User: How does a binder cover a strip of greasy side chains while accommodating the charged and polar groups around it? That is the problem posed by this site on a bacterial type I restriction modification DNA specificity domain-containing protein.

The target sequence is: MSVFMPMESTKPSSDFVYIDVDAVNNRLNIIDNPKKVRFENAPSRATRKLHKNDLLFSMVRPYLKNIALVDDIYIDAIASTGFYVITPSLGYYPVFLFYLMLSNYVVDGLNAFMKGDNSPSINNCHIEDYLYPLPPIEEQKRIVNKIEQLFKQLR

The starting 74-residue minibinder is: DLKEFFIELLDVVAESDSVDKEFIENAKKISTREEADEAFKEVKDGKLKSEKQKRSAPLIIFLYGIVEDMIEKQ

The predicted pose of the binder on its target:
Amino acid sequence: MSVFMPMESTKPSSDFVYIDVDAVNNRLNIIDNPKKVRFENAPSRATRKLHKNDLLFSMVRPYLKNIALVDDIYIDAIASTGFYVITPSLGYYPVFLFYLMLSNYVVDGLNAFMKGDNSPSINNCHIEDYLYPLPPIEEQKRIVNKIEQLFKQLR
Amino acid sequence: DLKEFFIELLDVVAESDSVDKEFIENAKKISTREEADEAFKEVKDGKLKSEKQKRSAPLIIFLYGIVEDMIEKQ
Repeated sequence: MSVFMPMESTKPSSDFVYIDVDAVNNRLNIIDNPKKVRFENAPSRATRKLHKNDLLFSMVRPYLKNIALVDDIYIDAIASTGFYVITPSLGYYPVFLFYLMLSNYVVDGLNAFMKGDNSPSINNCHIEDYLYPLPPIEEQKRIVNKIEQLFKQLR
Repeated sequence: DLKEFFIELLDVVAESDSVDKEFIENAKKISTREEADEAFKEVKDGKLKSEKQKRSAPLIIFLYGIVEDMIEKQ
């Protein structure tokens, strides 16, 4: 049973917005200023199709938290194979999954699988096989509301 | 502070019938990172006995991690 929907690949046939790791602001966890690319010049890694409410999770150096929720304005963008594109299953409220994937539980747990010296990375199966909590969807929404309430208190 | 925020999140989780309420109450006793690491090691080592604990423990660890991140970003 997969927590996430299977990733989709695409081949660009028209000019597109390309999201590589340099387009992710890892302090704000947003997509910021991605490149517009002519389809004739598409990088070979430009293959990950995006959907509404997808999350981008960089598989290179997970401890950097290059993780972002895909805004509606980027649903036609194409992401680098350096990301695992997370499409939430129907059991997940997307904002809850966003906080879950950002948490130290997931990030520190995935860091244990890193391989490589200079740009250590994990692979798809490490993300896919990890243990994710799946409380009832109304509980997910209550948790998100409380998280956001607590963030507001810190400002 | 971290403990106050963690307890507020645990109270939200405790409202659900799907969690082990004693496990949640024991989680409220975590006061230091060292205590958190020890508790999370038991989850990582697969030493949990009940299905409710198996569902509750990853959620509790997630909530602790979120509060840590909140405090660190302040």

Model: The starting design uses helices 1 and 4 to cover target residues such as Phe96, Ile143, Ile147 and Leu150, while its Glu8 and Glu15 pair with target Lys146 and Arg142. All structures and binding effects here are computed, not measured, and may be mistaken. Each mutant is compared with the incumbent, the best design so far.

User: What is the expected affinity change for the binder swap Leu63Arg?

Model: A large predicted decrease, so the start remains the incumbent. Leu63, on helix 4, only grazes target Ile143, and the mutant cannot be placed reliably on the target. A long, charged side chain may disrupt hydrophobic packing here, possibly within the binder itself.

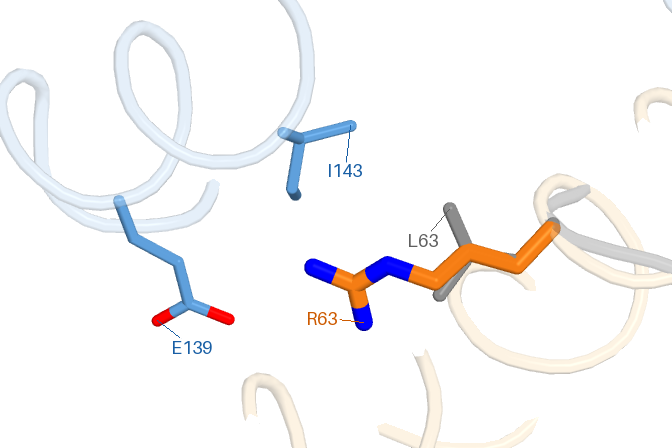
Leu63Arg near target Glu139 and Ile143, with the old side chain gray, the new one orange and target residues blue. Here and below, any dashes link polar atoms that lie close in one sampled model; some don't hold up in repeat predictions, and the text doesn't count them.

User: Is Asp69His expected to enhance or reduce affinity?

Model: It is expected to enhance it, and this mutant becomes the incumbent. On helix 4, Asp69 hardly reaches target Lys65, whereas histidine hydrogen-bonds to it and rests against both it and target Leu102. The ring probably suits a spot that is part polar, part greasy. Elsewhere, binder Arg33 pairs with target Asp108 and binder Phe40 meets target Tyr105 and Leu131, though some contacts lapse, including the binder's Glu15 salt bridge.

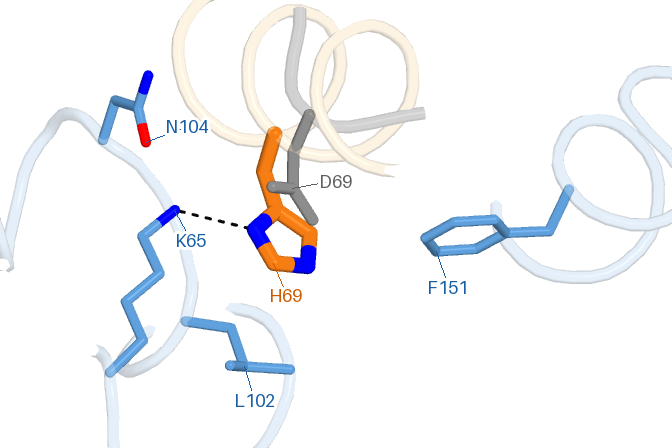
Asp69His with target Lys65, Leu102, Asn104 and Phe151.

User: Choose one label for Phe5His: beneficial, detrimental, or neutral.

Model: Neutral, by prediction, so Phe5 stays. Either ring on helix 1 lies against target Leu150 and Leu154, suggesting that this contact tolerates some polarity.

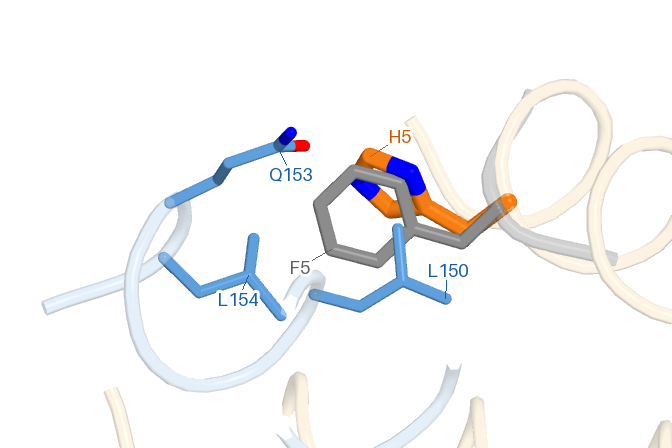
Phe5His with target Leu150, Gln153 and Leu154.

User: What affinity change is expected for Phe62Leu?

Model: None to speak of is predicted, and Phe62 is retained. From helix 4, its ring contacts target Phe96, Tyr99, Leu100 and Ser103. Leucine keeps Phe96 and Leu100 and trades the others for target Pro133, so a smaller hydrophobic group apparently serves this patch too.

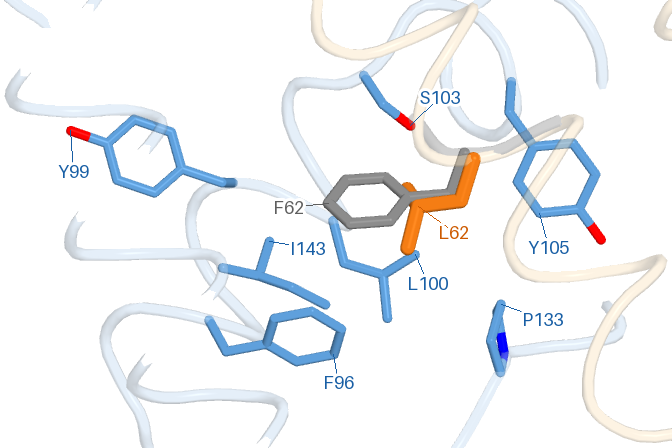
Phe62Leu amid target residues including Phe96, Tyr99, Leu100 and Pro133.

User: Should Phe5Leu enhance or reduce affinity?

Model: It is expected to do neither, and the incumbent stands. Leucine covers target Leu150 and Leu154 as phenylalanine does, so an aromatic ring seems unnecessary here.

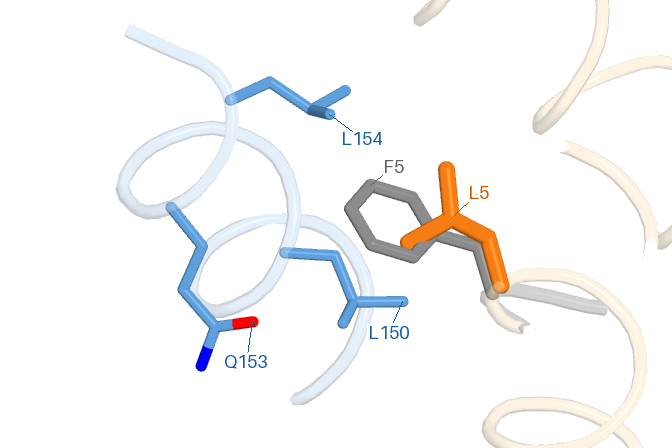
Phe5Leu with target Leu150, Gln153 and Leu154.

User: Is Phe40Tyr beneficial, detrimental, or neutral?

Model: Neutral as modelled, so it is not carried forward. Phe40, on helix 3, touches target Tyr105 and Leu131. Tyrosine keeps only Tyr105, and its added hydroxyl finds no evident hydrogen-bond partner on the target.

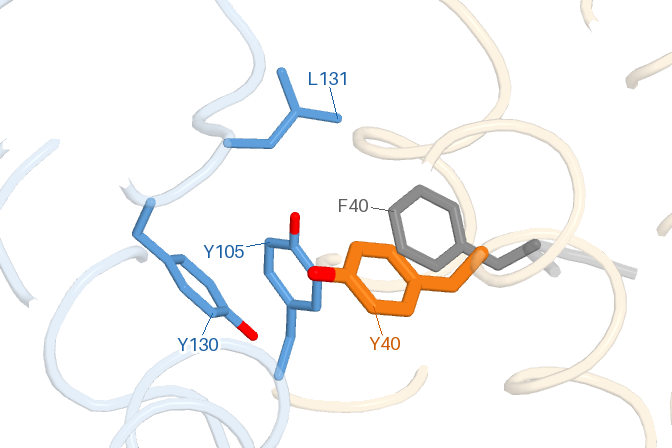
Phe40Tyr with target Tyr105, Tyr130 and Leu131.

User: What is the expected affinity change for His69Lys?

Model: A predicted decrease, so His69 stays. Histidine's hydrogen bond to target Lys65 disappears, along with its packing against Lys65 and Leu102. The new lysine instead puts a positive charge beside another, so repulsion probably compounds the lost fit.

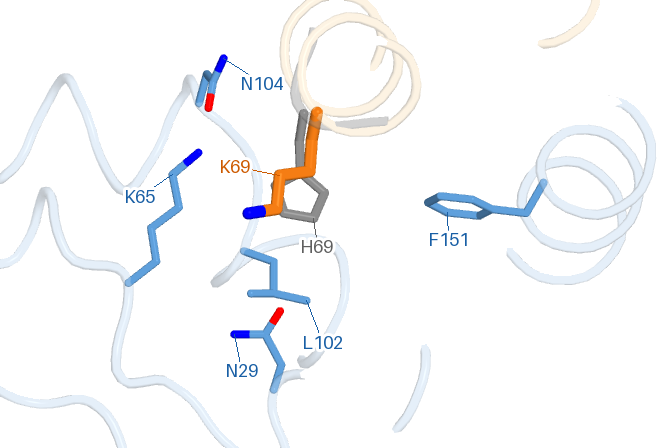
His69Lys near target residues including Lys65, Leu102 and Phe151.

User: Is Phe5Ile expected to strengthen or weaken binding?

Model: Neither, according to the prediction, leaving the incumbent unchanged. The branched side chain still meets target Leu150 and Leu154, which suggests that this greasy surface demands no particular shape.

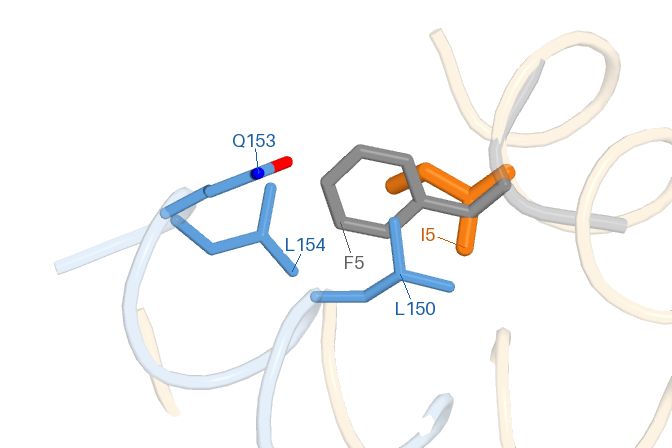
Phe5Ile with target Leu150, Gln153 and Leu154.

User: Which label fits Leu9Tyr: beneficial, detrimental, or neutral?

Model: Strongly detrimental, by prediction, and Leu9 is kept. On helix 1, both residues contact target Lys146, Ile147 and Leu150, so those partners alone do not explain it. However, binder Val12 loses target Ile143, and binder Phe40 and Ile71 also shed contacts. The larger, hydroxyl-bearing ring may fit poorly and shift the binder.

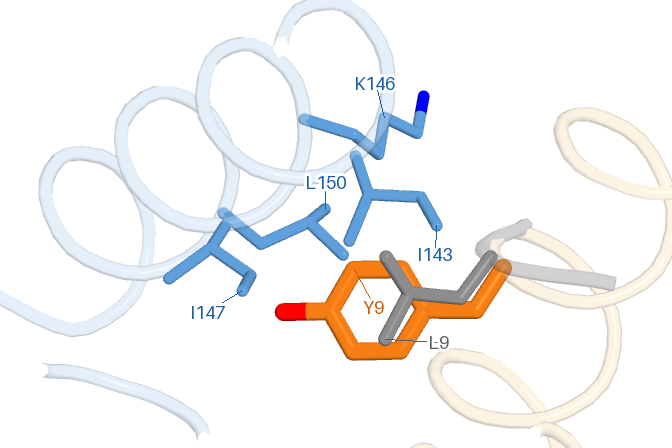
Leu9Tyr with target Ile143, Lys146, Ile147 and Leu150.

User: How is affinity expected to change with Phe5Pro?

Model: Hardly at all in the prediction, so Phe5 remains. Proline keeps target Leu150 but gives up Leu154, which binder Met70 and Gln74 now reach, perhaps compensating. Proline usually disturbs helices, but may be tolerated this near the start of helix 1.

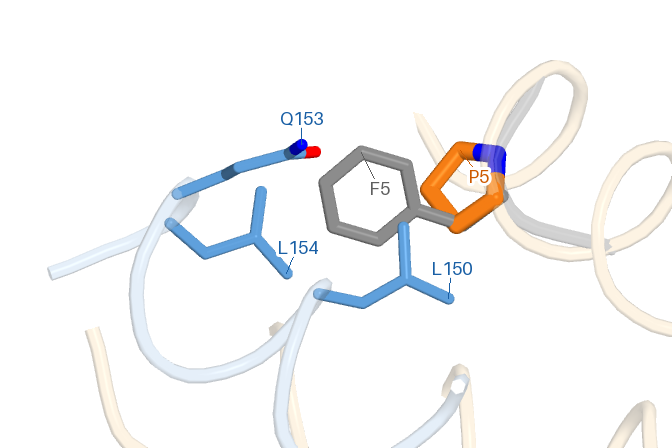
Phe5Pro with target Leu150, Gln153 and Leu154.

User: Would Lys73Val be affinity-enhancing or affinity-reducing?

Model: It is expected to be neither, and the incumbent holds. Lys73, late in helix 4, hydrogen-bonds to target Asn29 and the backbone of target Asn26 and Arg27. Valine loses these bonds but preserves the contact with target Phe151. The bonds may be worth little because water can replace them.

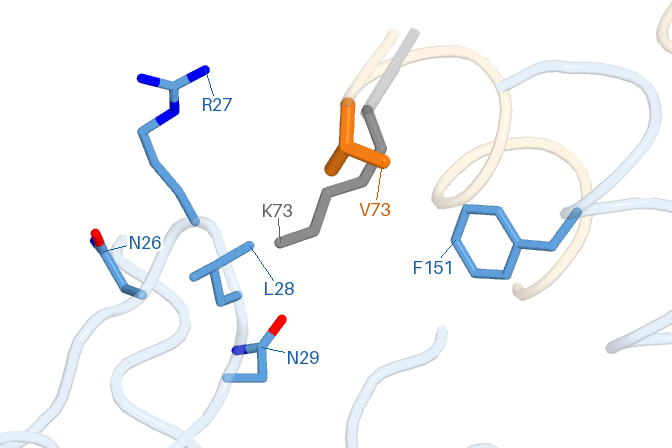
Lys73Val near target residues including Asn26, Arg27, Asn29 and Phe151.

User: Choose beneficial, detrimental, or neutral for Glu68Asp.

Model: Neutral as computed, so Glu68 stays. This helix 4 glutamate leans against target Asn104, while the shorter aspartate hydrogen-bonds to it. Both leave a negative charge near target Asp108, so any repulsion presumably persists.

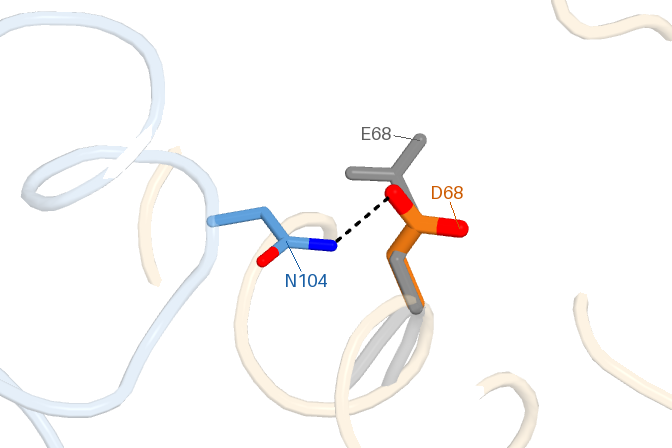
Glu68Asp with target Asn104.

User: What is the expected affinity change for Glu72Asp?

Model: No appreciable change is predicted, and the swap is set aside. Either acid on helix 4 hydrogen-bonds to target Asn104, so the extra length seems dispensable.

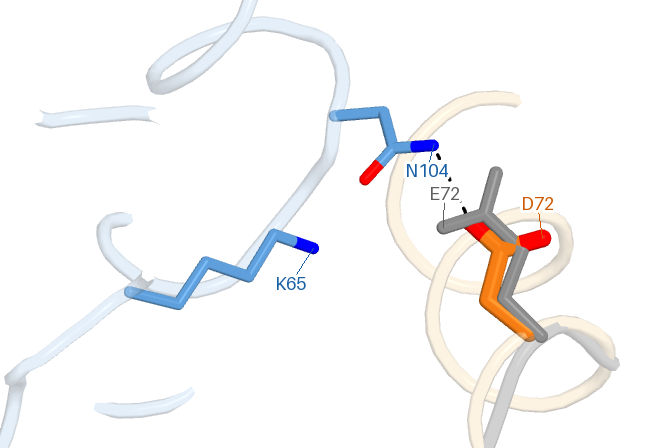
Glu72Asp with target Lys65 and Asn104.

User: Is Ile66Phe expected to raise or lower affinity?

Model: It is predicted to do neither, so Ile66 remains. From helix 4, isoleucine nestles against target Tyr99, Ser103 and Ile147. Phenylalanine keeps these and adds target Phe151. There seems to be room for a ring, but no net reward for it.

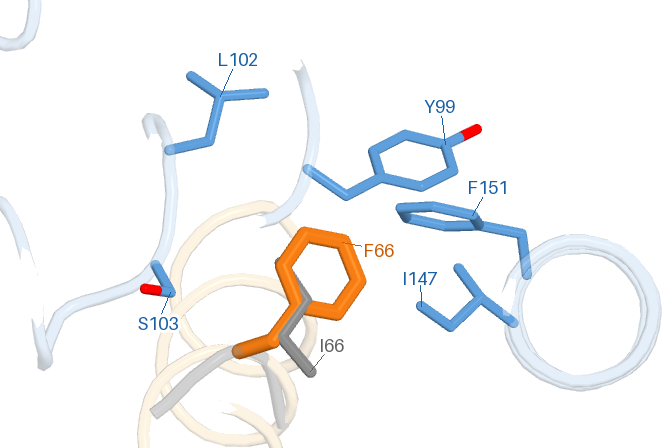
Ile66Phe among target residues including Tyr99, Ser103, Ile147 and Phe151.

User: Does Val19Ala count as beneficial, detrimental, or neutral?

Model: Neutral in the prediction, and Val19 is kept. This loop residue only brushes target Glu139, and alanine makes no lasting contact, so there is probably little to lose.

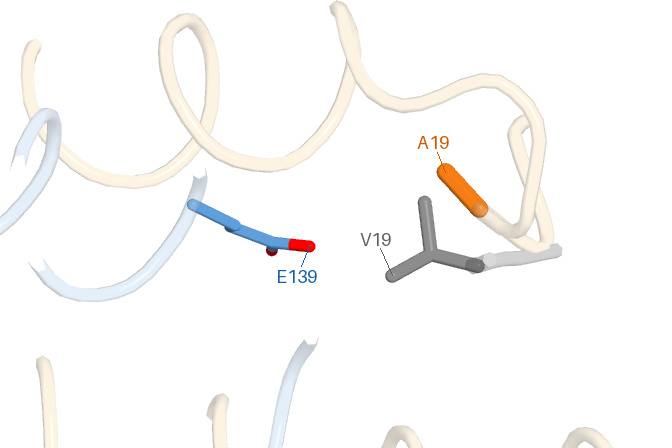
Val19Ala with target Glu139.

User: What affinity change is expected for Pro58Leu?

Model: A predicted increase, making this mutant the incumbent. Both residues sit against target Leu131 and Pro133, so the partners do not explain the gain. Leucine may fill the hydrophobic space better or steady helix 4. The salt bridge from binder Glu15 to target Arg142 returns, but it also returns with Val19Ala, without benefit.

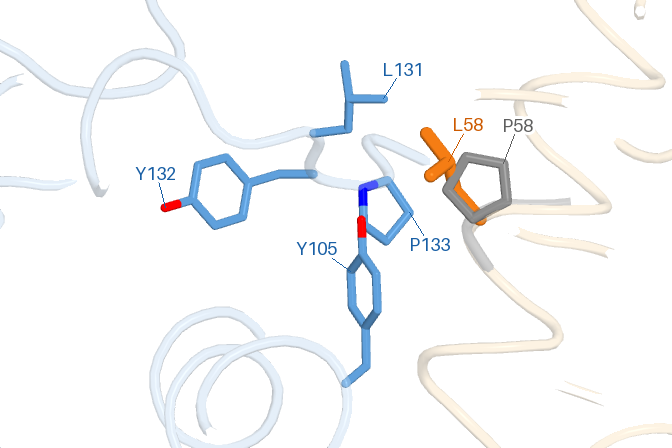
Pro58Leu with target Tyr105, Leu131, Tyr132 and Pro133.

User: Which design is best overall?

Model: The one carrying Asp69His and Pro58Leu. It ranks far above the start in predicted binding, and its interface is modelled with confidence.

Its sequence is: DLKEFFIELLDVVAESDSVDKEFIENAKKISTREEADEAFKEVKDGKLKSEKQKRSALLIIFLYGIVEHMIEKQ

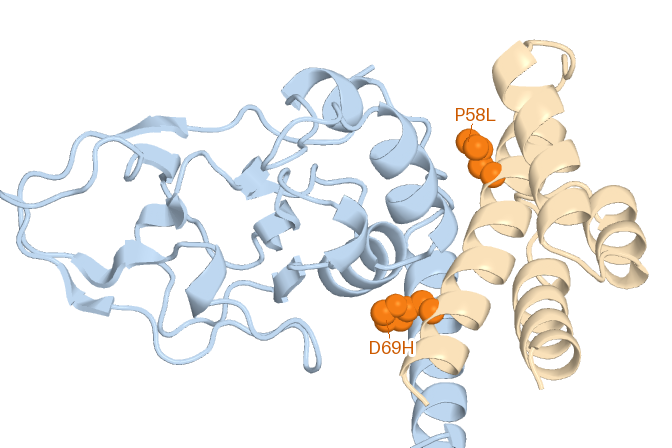
The final complex, with the target pale blue, the binder pale orange, and binder Leu58 and His69 as orange spheres.

User: What does this target want from a binder?

Model: The predictions favor a hydrophobic face with a polar rim. On helix 1, binder Leu9, Val12 and Val13 cover the target helix around Ile143, Lys146 and Leu150, flanked by salt bridges from binder Glu8 and Glu15. On helix 4, they favor leucine over proline at 58, against target Leu131 and Pro133, and histidine at 69, where it can both pack and hydrogen-bond beside target Lys65.

Binder positions 62 and 66 carry central hydrophobic contacts with some freedom of size: phenylalanine or leucine at 62, isoleucine or phenylalanine at 66. Position 5 accepts varied side chains, and the swaps tried at 19, 40, 68, 72 and 73 make little predicted difference. The predictions favor keeping leucine at 9 and 63, and avoiding a bulky tyrosine at 9, a charged arginine at 63, and a lysine at 69 facing the target's own positive charge.